Editing a nanobody against UPF0237 protein RUM_06200

Target, UPF0237 protein RUM_06200: MRAVVTVIGKDNVGILHQVSGICAEYRANVIEVTQSVLQDLFAMIMLVDISAMTTDFAVLSDRMNQLGEELGLSIHTMHEDIFNSMHRI

Starting nanobody, numbered sequentially along the chain: QVQLQESGGGLVQAGGSLRLSCAASGSISIIFAMGWYRQAPGKEREFVAGIAIFGFTDYADSVKGRFTISRDNDTVYLQMNSLKPEDTAVYYCAAKDLFFEGLGGGYTYWGQGTQVTVSS

The two are predicted to dock like this:
Amino acid sequence: MRAVVTVIGKDNVGILHQVSGICAEYRANVIEVTQSVLQDLFAMIMLVDISAMTTDFAVLSDRMNQLGEELGLSIHTMHEDIFNSMHRI
Amino acid sequence: QVQLQESGGGLVQAGGSLRLSCAASGSISIIFAMGWYRQAPGKEREFVAGIAIFGFTDYADSVKGRFTISRDNDTVYLQMNSLKPEDTAVYYCAAKDLFFEGLGGGYTYWGQGTQVTVSS
Repeated sequence: MRAVVTVIGKDNVGILHQVSGICAEYRANVIEVTQSVLQDLFAMIMLVDISAMTTDFAVLSDRMNQLGEELGLSIHTMHEDIFNSMHRI
Repeated sequence: QVQLQESGGGLVQAGGSLRLSCAASGSISIIFAMGWYRQAPGKEREFVAGIAIFGFTDYADSVKGRFTISRDNDTVYLQMNSLKPEDTAVYYCAAKDLFFEGLGGGYTYWGQGTQVTVSS
């Protein structure tokens, strides 16, 4: 079972560290990361294996949302199948 | 802005094959979905095939088993086999970029299209 984390907003120091740190806290294994900076805007999409998580998906999602609120970033966490259906071409 | 350039269209006999390519360029953040639509004269543009950043693929029922979509970085390909006259259309490349998508829109970039003509 896998989840997709998206991060969009004004670039600042340590975004990848903080997002991946939350993943590590819940034993969610980061599989792939793609990130890009266009001028001063940051974009990241992260594929995470949540099969070994010790907590519910909602807890991970709530922590990521809270981080986004603290940093002024748009952070969303979705199951991979929901991401594919919502953002299909 | 993202610019999409298609290539590989042309004239082919029924039963033949073509391979379409589409390369993205310009101000790209992360293209998380790419794919193909087609439009025949007098018809609405219809979905053909799509591929997501982590490898999920989807196909219109009319092309399943005959067409294969693939992706290498910001270039998408459509291998079209066993072509039929009803596959005749202008084929449009489409892409979604995360930066512009994340501003609350389902914004899709489009190429200019490449003509595919399948003769009987």

All structures and binding effects here come from computation, and none is a laboratory measurement.

1. What do Phe32Tyr in CDR1 and Ala52Gly in CDR2 do to the starting nanobody? Result: the predicted effect is positive, and this becomes the template. Tyr32 keeps target Phe83 but loses His87, while Gly52 gives up a faint contact with target Asn84. The pose shifts, bringing binder Ile53 and Phe54 against target Phe83 and moving binder Ala33 from target Ile89 to His87. This hydrophobic packing may help, but neither edit can be credited alone.

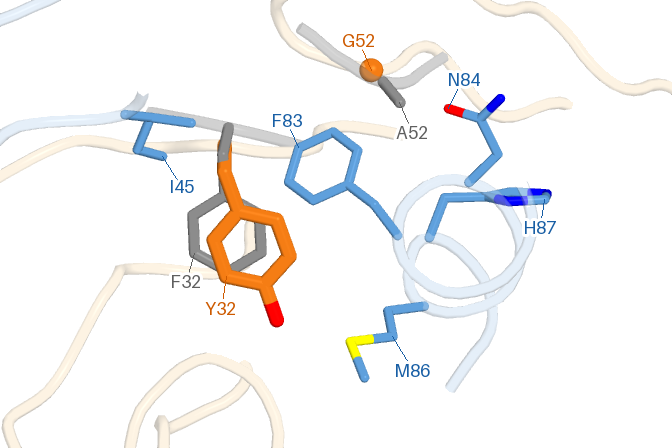
Phe32Tyr and Ala52Gly near target Phe83, Asn84 and His87, with old side chains gray, new ones orange and target residues blue. The close-ups each come from a single predicted structure, whose polar contacts are dashed; only those that persist from model to model count as bonds in the text.

2. How do Ile28Leu in CDR1 and Leu98Ser in CDR3 fare? Result: the predicted effect is strongly negative, so the template stands. In a shifted pose, position 28 trades packing against target Leu41 for a backbone hydrogen bond to Ser36. Leu98 rests on target Thr6 and Ile8, whereas Ser98 only grazes Ile8 and Ala43. Lost hydrophobic cover at either position could be responsible.

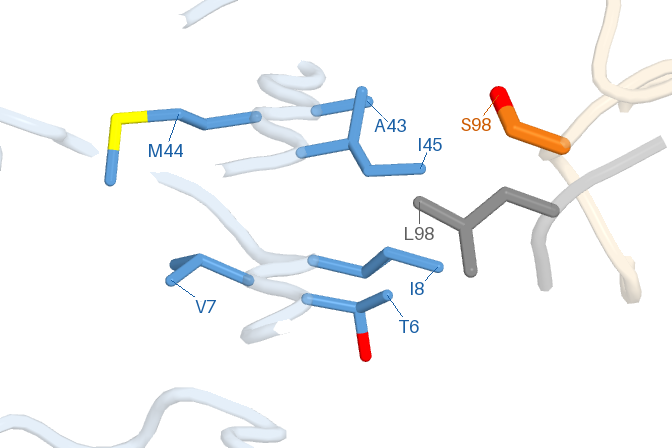
Leu98Ser near target Thr6, Ile8 and Ala43.

3. What happens with Phe54Met in CDR2? Result: a large negative effect is predicted, and Phe54 stays. Its ring spans target Val4, Glu32, Ile45, Leu47 and Phe83, while methionine reaches only Ile45 and Leu47. A slim, flexible chain probably fills this broad patch poorly.

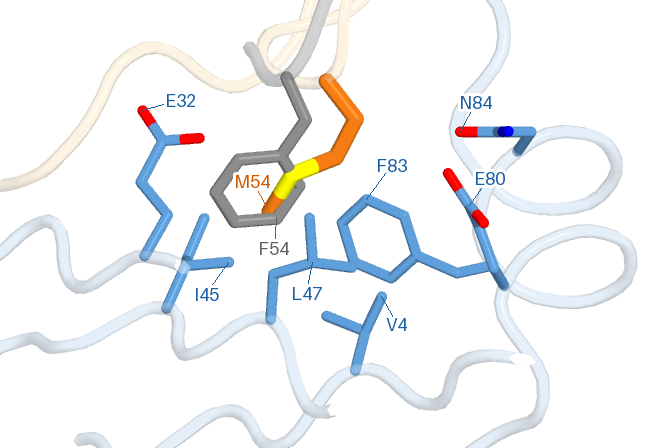
Phe54Met near target Val4, Glu32, Ile45, Leu47 and Phe83.

4. What about Phe56Ile, also in CDR2? Result: the predicted effect is neutral, and the template is unchanged. Isoleucine keeps the contact with target Asn84 and loses the one with His87, suggesting that a ring is dispensable here.

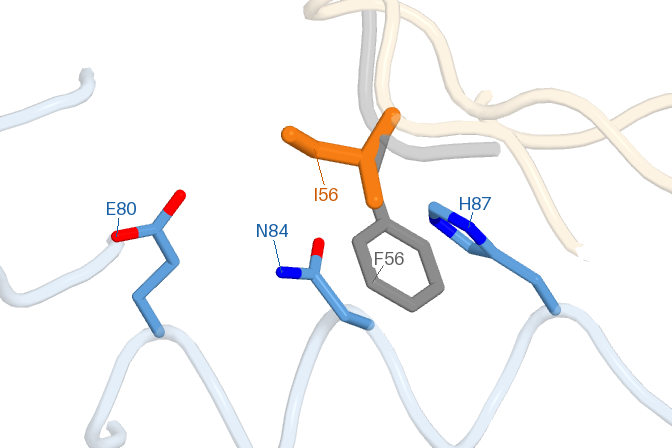
Phe56Ile near target Asn84 and His87.

5. How do Phe54Leu and Phe56Gly act together? Result: their predicted effect is strongly negative, and both are dropped. Leu54 retains only Leu47 and Phe83 of the target patch, and Gly56 lets go of target Asn84 and His87. Round 3 makes position 54 a likely cause, though glycine may contribute.

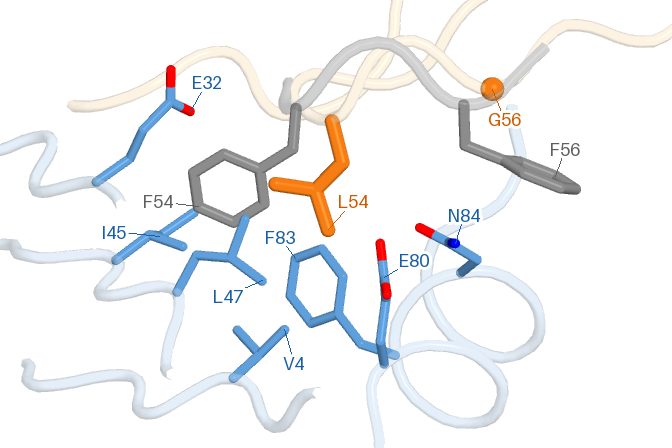
Phe54Leu and Phe56Gly near target Ile45, Leu47, Phe83 and Asn84.

6. What does Phe54Tyr do? Result: the effect is predicted to be negative, so phenylalanine remains. Tyrosine keeps target Glu32, Ile45 and Leu47 and gains a hydrogen bond to the Ile45 backbone, but loses Val4 and Phe83. Like methionine and leucine, it covers less of the patch, and the new bond apparently cannot compensate.

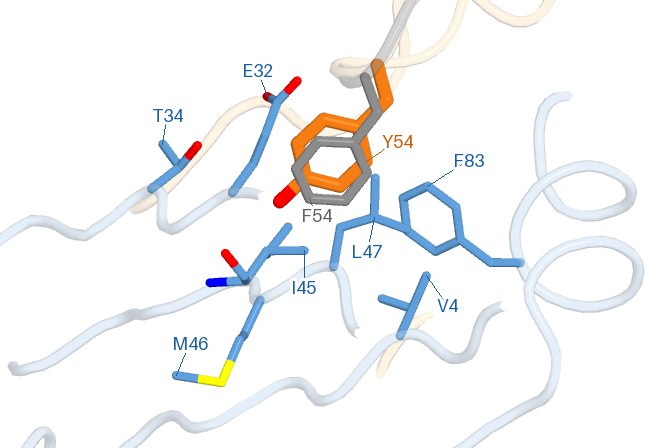
Phe54Tyr near target Val4, Glu32, Ile45, Leu47 and Phe83.

7. What follows from reversing a CDR3 charge with Lys96Glu? Result: the predicted effect is negative and large, leaving the template as it is. Lysine lies against target Met86; glutamate instead hydrogen-bonds to His87 and touches Ile89. Binder Ile53 and Phe54 lose target Phe83, and binder Trp110 loses target Ile89, so the cost may come from disturbed packing elsewhere.

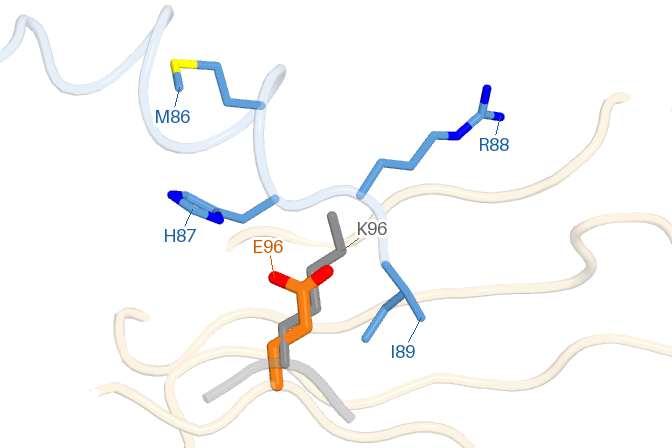
Lys96Glu near target Met86, His87 and Ile89.

8. How does Phe56His fare alongside Ala94Tyr in CDR3? Result: a positive effect is predicted, and both edits enter the template. His56 keeps target Asn84 but loses His87. Where Ala94 has no lasting contact, tyrosine reaches the target's tail, packing against Ile89 and hydrogen-bonding to the His87 backbone. That reach may help, but this round cannot separate the edits.

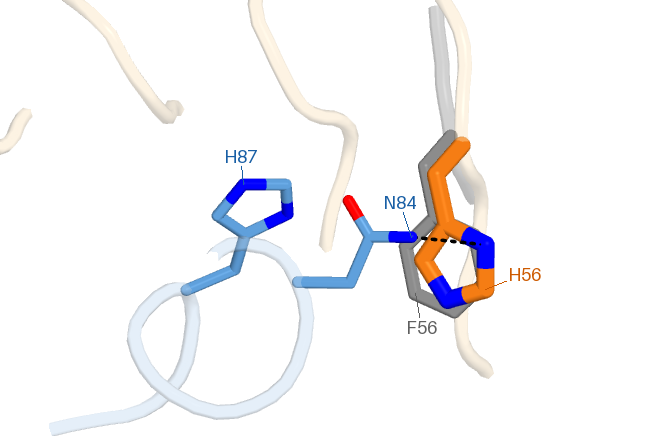
Phe56His near target Asn84 and His87.

9. What do Tyr32Glu and Leu98Val do? Result: the predicted effect is strongly negative, and neither is kept. Glu32 retains target Phe83 but loses His87, which Tyr32 touches in this template. The shorter Val98 loses target Ile8 and merely brushes Thr6 and Ile45. Shrinking Leu98 again accompanies a setback, though a charge beside target Phe83 could also explain it.

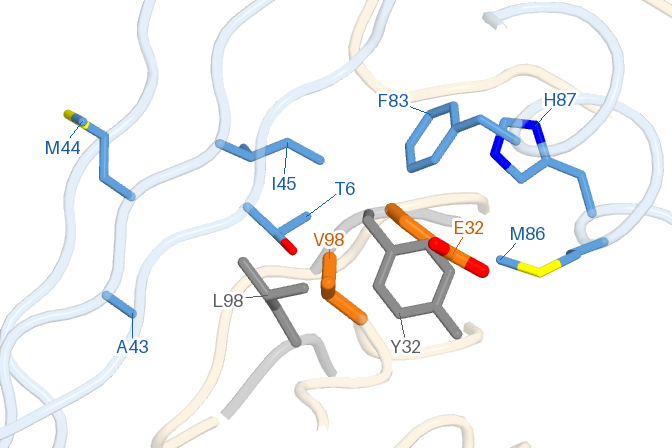
Tyr32Glu and Leu98Val near target Thr6, Ile45, Phe83 and His87.

10. What happens with Tyr94Glu? Result: the predicted effect is about neutral, and Tyr94 stays. Glutamate loses tyrosine's contacts with target His87 and Ile89. Binder Tyr37 also releases target Ile89, but binder Ala33 and His56 pick it up. The tail seems able to find other partners, which cautions against crediting Tyr94 for round 8.

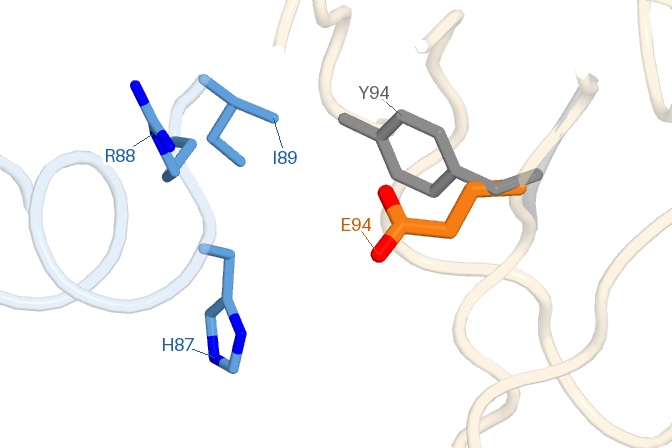
Tyr94Glu near target His87, Arg88 and Ile89.

11. How do Ala33Val in CDR1 and Asp58Tyr in CDR2 fare? Result: the prediction is a large negative effect, so the template holds. Val33 touches target His87 as alanine does. Tyr58 exchanges a salt bridge with target Arg88 for a hydrogen bond to the Asn84 backbone, and binder Ile53 and Phe54 lose target Phe83. The missing charge pair is a plausible cause, but valine's bulk may also matter.

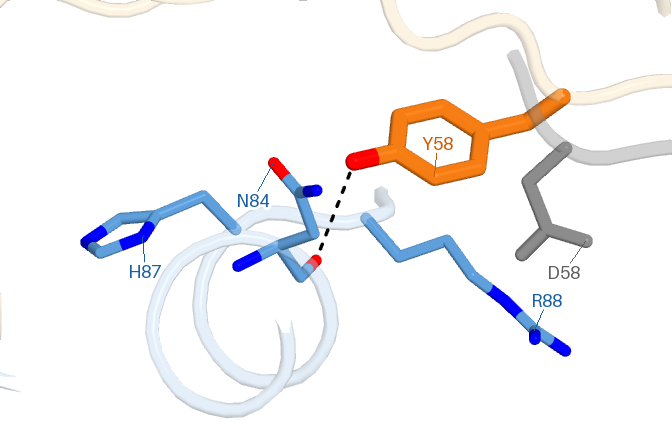
Asp58Tyr near target Asn84, His87 and Arg88.

12. What about Ser27Leu in CDR1 with Tyr94Arg? Result: the predicted effect is negative, and both are set aside. Position 27 touches target Leu38 either way. Arg94 still packs against target Ile89, but its hydrogen bond moves from the His87 backbone to that of Ile89. Binder Phe47 loses target Arg88, and binder Ile53 loses target Phe83. These losses may matter, though which edit causes them is unclear.

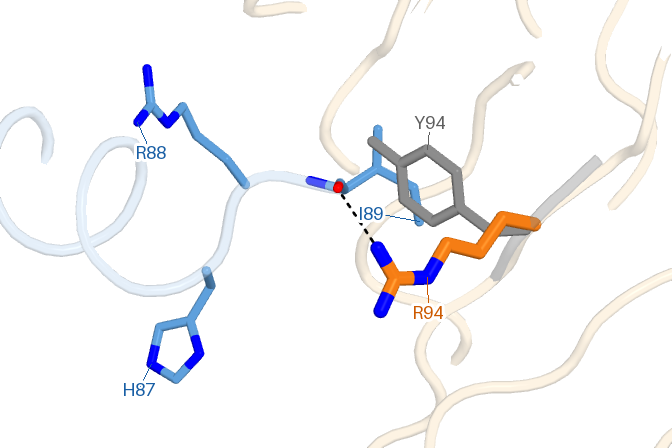
Tyr94Arg near target His87, Arg88 and Ile89.

13. What does Ile28Pro do? Result: essentially no effect is predicted, and the template keeps Ile28. Isoleucine only skims target Ser36 in this template, and proline adds similarly faint contacts with Leu38 and Leu41. The position seems peripheral.

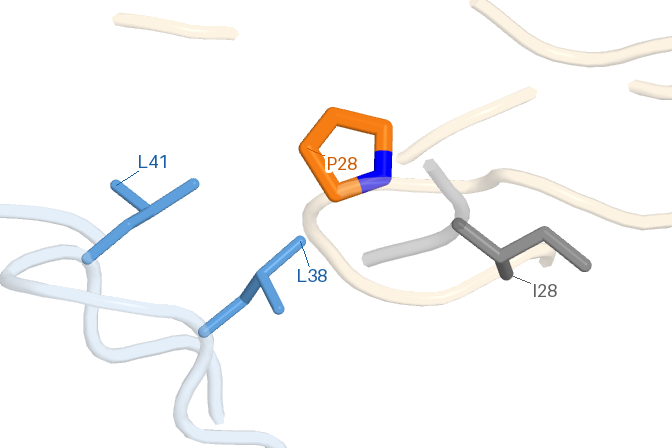
Ile28Pro near target Leu38 and Leu41, with the old binder laid onto the new pose.

14. How does Ser29Val in CDR1 fare? Result: the predicted effect is positive, and Val29 joins the template. The backbone hydrogen bond to target Ser36 survives, and valine packs against target Leu41, which binder Phe99 releases. A small hydrophobic side chain probably suits that leucine better than serine's hydroxyl does.

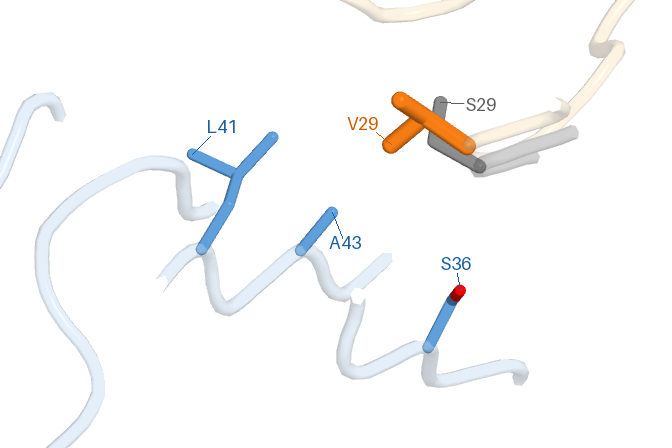
Ser29Val near target Ser36, Leu41 and Ala43.

15. What happens next door with Ile30Gln? Result: a negative effect is predicted, so Ile30 stays. Isoleucine lies across target Thr34, Gln35, Ser36, Ala43, Met44 and Ile45. Glutamine hydrogen-bonds to Ser36 but packs only against Ile45. One polar bond appears to be a poor exchange for broad contact with these strands.

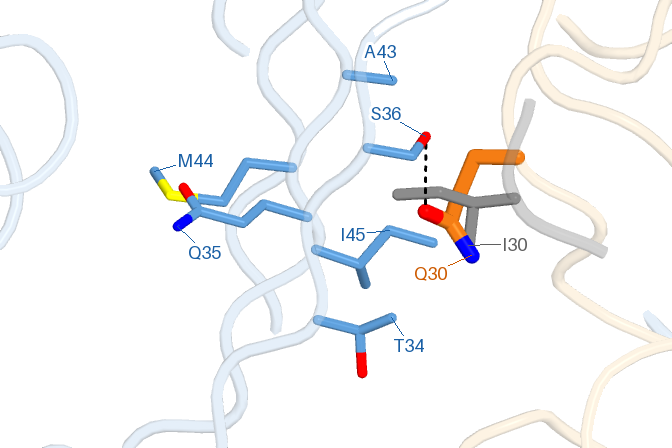
Ile30Gln near target Thr34, Gln35, Ser36, Ala43, Met44 and Ile45.

16. What does Gly52Leu do? Result: the predicted effect is negative, and Gly52 remains. Glycine hardly reaches target His87, whereas leucine presses against Phe83, Asn84 and His87. Binder Lys96, however, loses its hydrogen bond to the target Met86 backbone. The added bulk may nudge this helix out of place despite making more contacts.

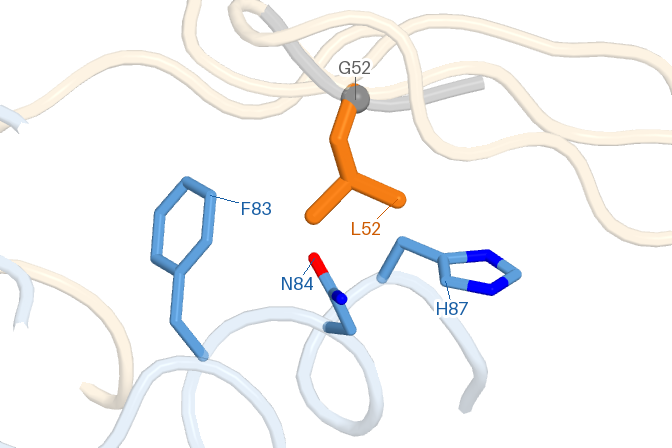
Gly52Leu near target Phe83, Asn84 and His87.

The best design is the template from round 14, carrying Ser29Val, Phe32Tyr, Ala52Gly, Phe56His and Ala94Tyr. Its predicted effect relative to the start is strongly positive, and its interface is modelled with confidence.

Final nanobody: QVQLQESGGGLVQAGGSLRLSCAASGSIVIIYAMGWYRQAPGKEREFVAGIGIFGHTDYADSVKGRFTISRDNDTVYLQMNSLKPEDTAVYYCYAKDLFFEGLGGGYTYWGQGTQVTVSS

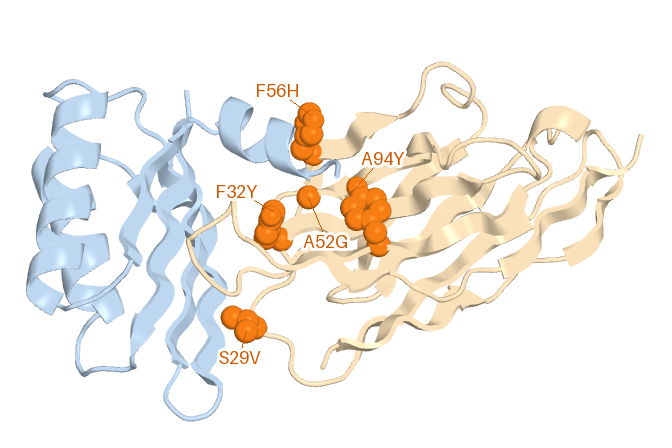
The whole final complex, with the target pale blue, the binder pale orange and side chains that differ from the start as orange spheres.

On the target's strands, the predictions favor hydrophobic side chains that fit closely. Binder position 54 wants phenylalanine over target Val4, Ile45, Leu47 and the nearby helical Phe83. Binder Ile30 covers the strands around target Thr34 and Ile45, and binder Val29 meets target Leu41 while keeping its backbone bond to Ser36. Leucine seems preferable at binder position 98, against target Thr6 and Ile8, though it is replaced only in paired edits.

At the target's final helix and tail, the predictions favor little bulk at binder position 52 and lysine at 96, which bonds to the target Met86 and Arg88 backbone. Paired edits also point, less firmly, to binder Tyr32 against target Phe83 and binder Asp58 opposite target Arg88. Binder positions 28, 56 and 94 tolerate some variation. The predictions argue against reversing the charge at binder position 96, crowding 52, or trading broad packing at 30 or 54 for a hydrogen bond.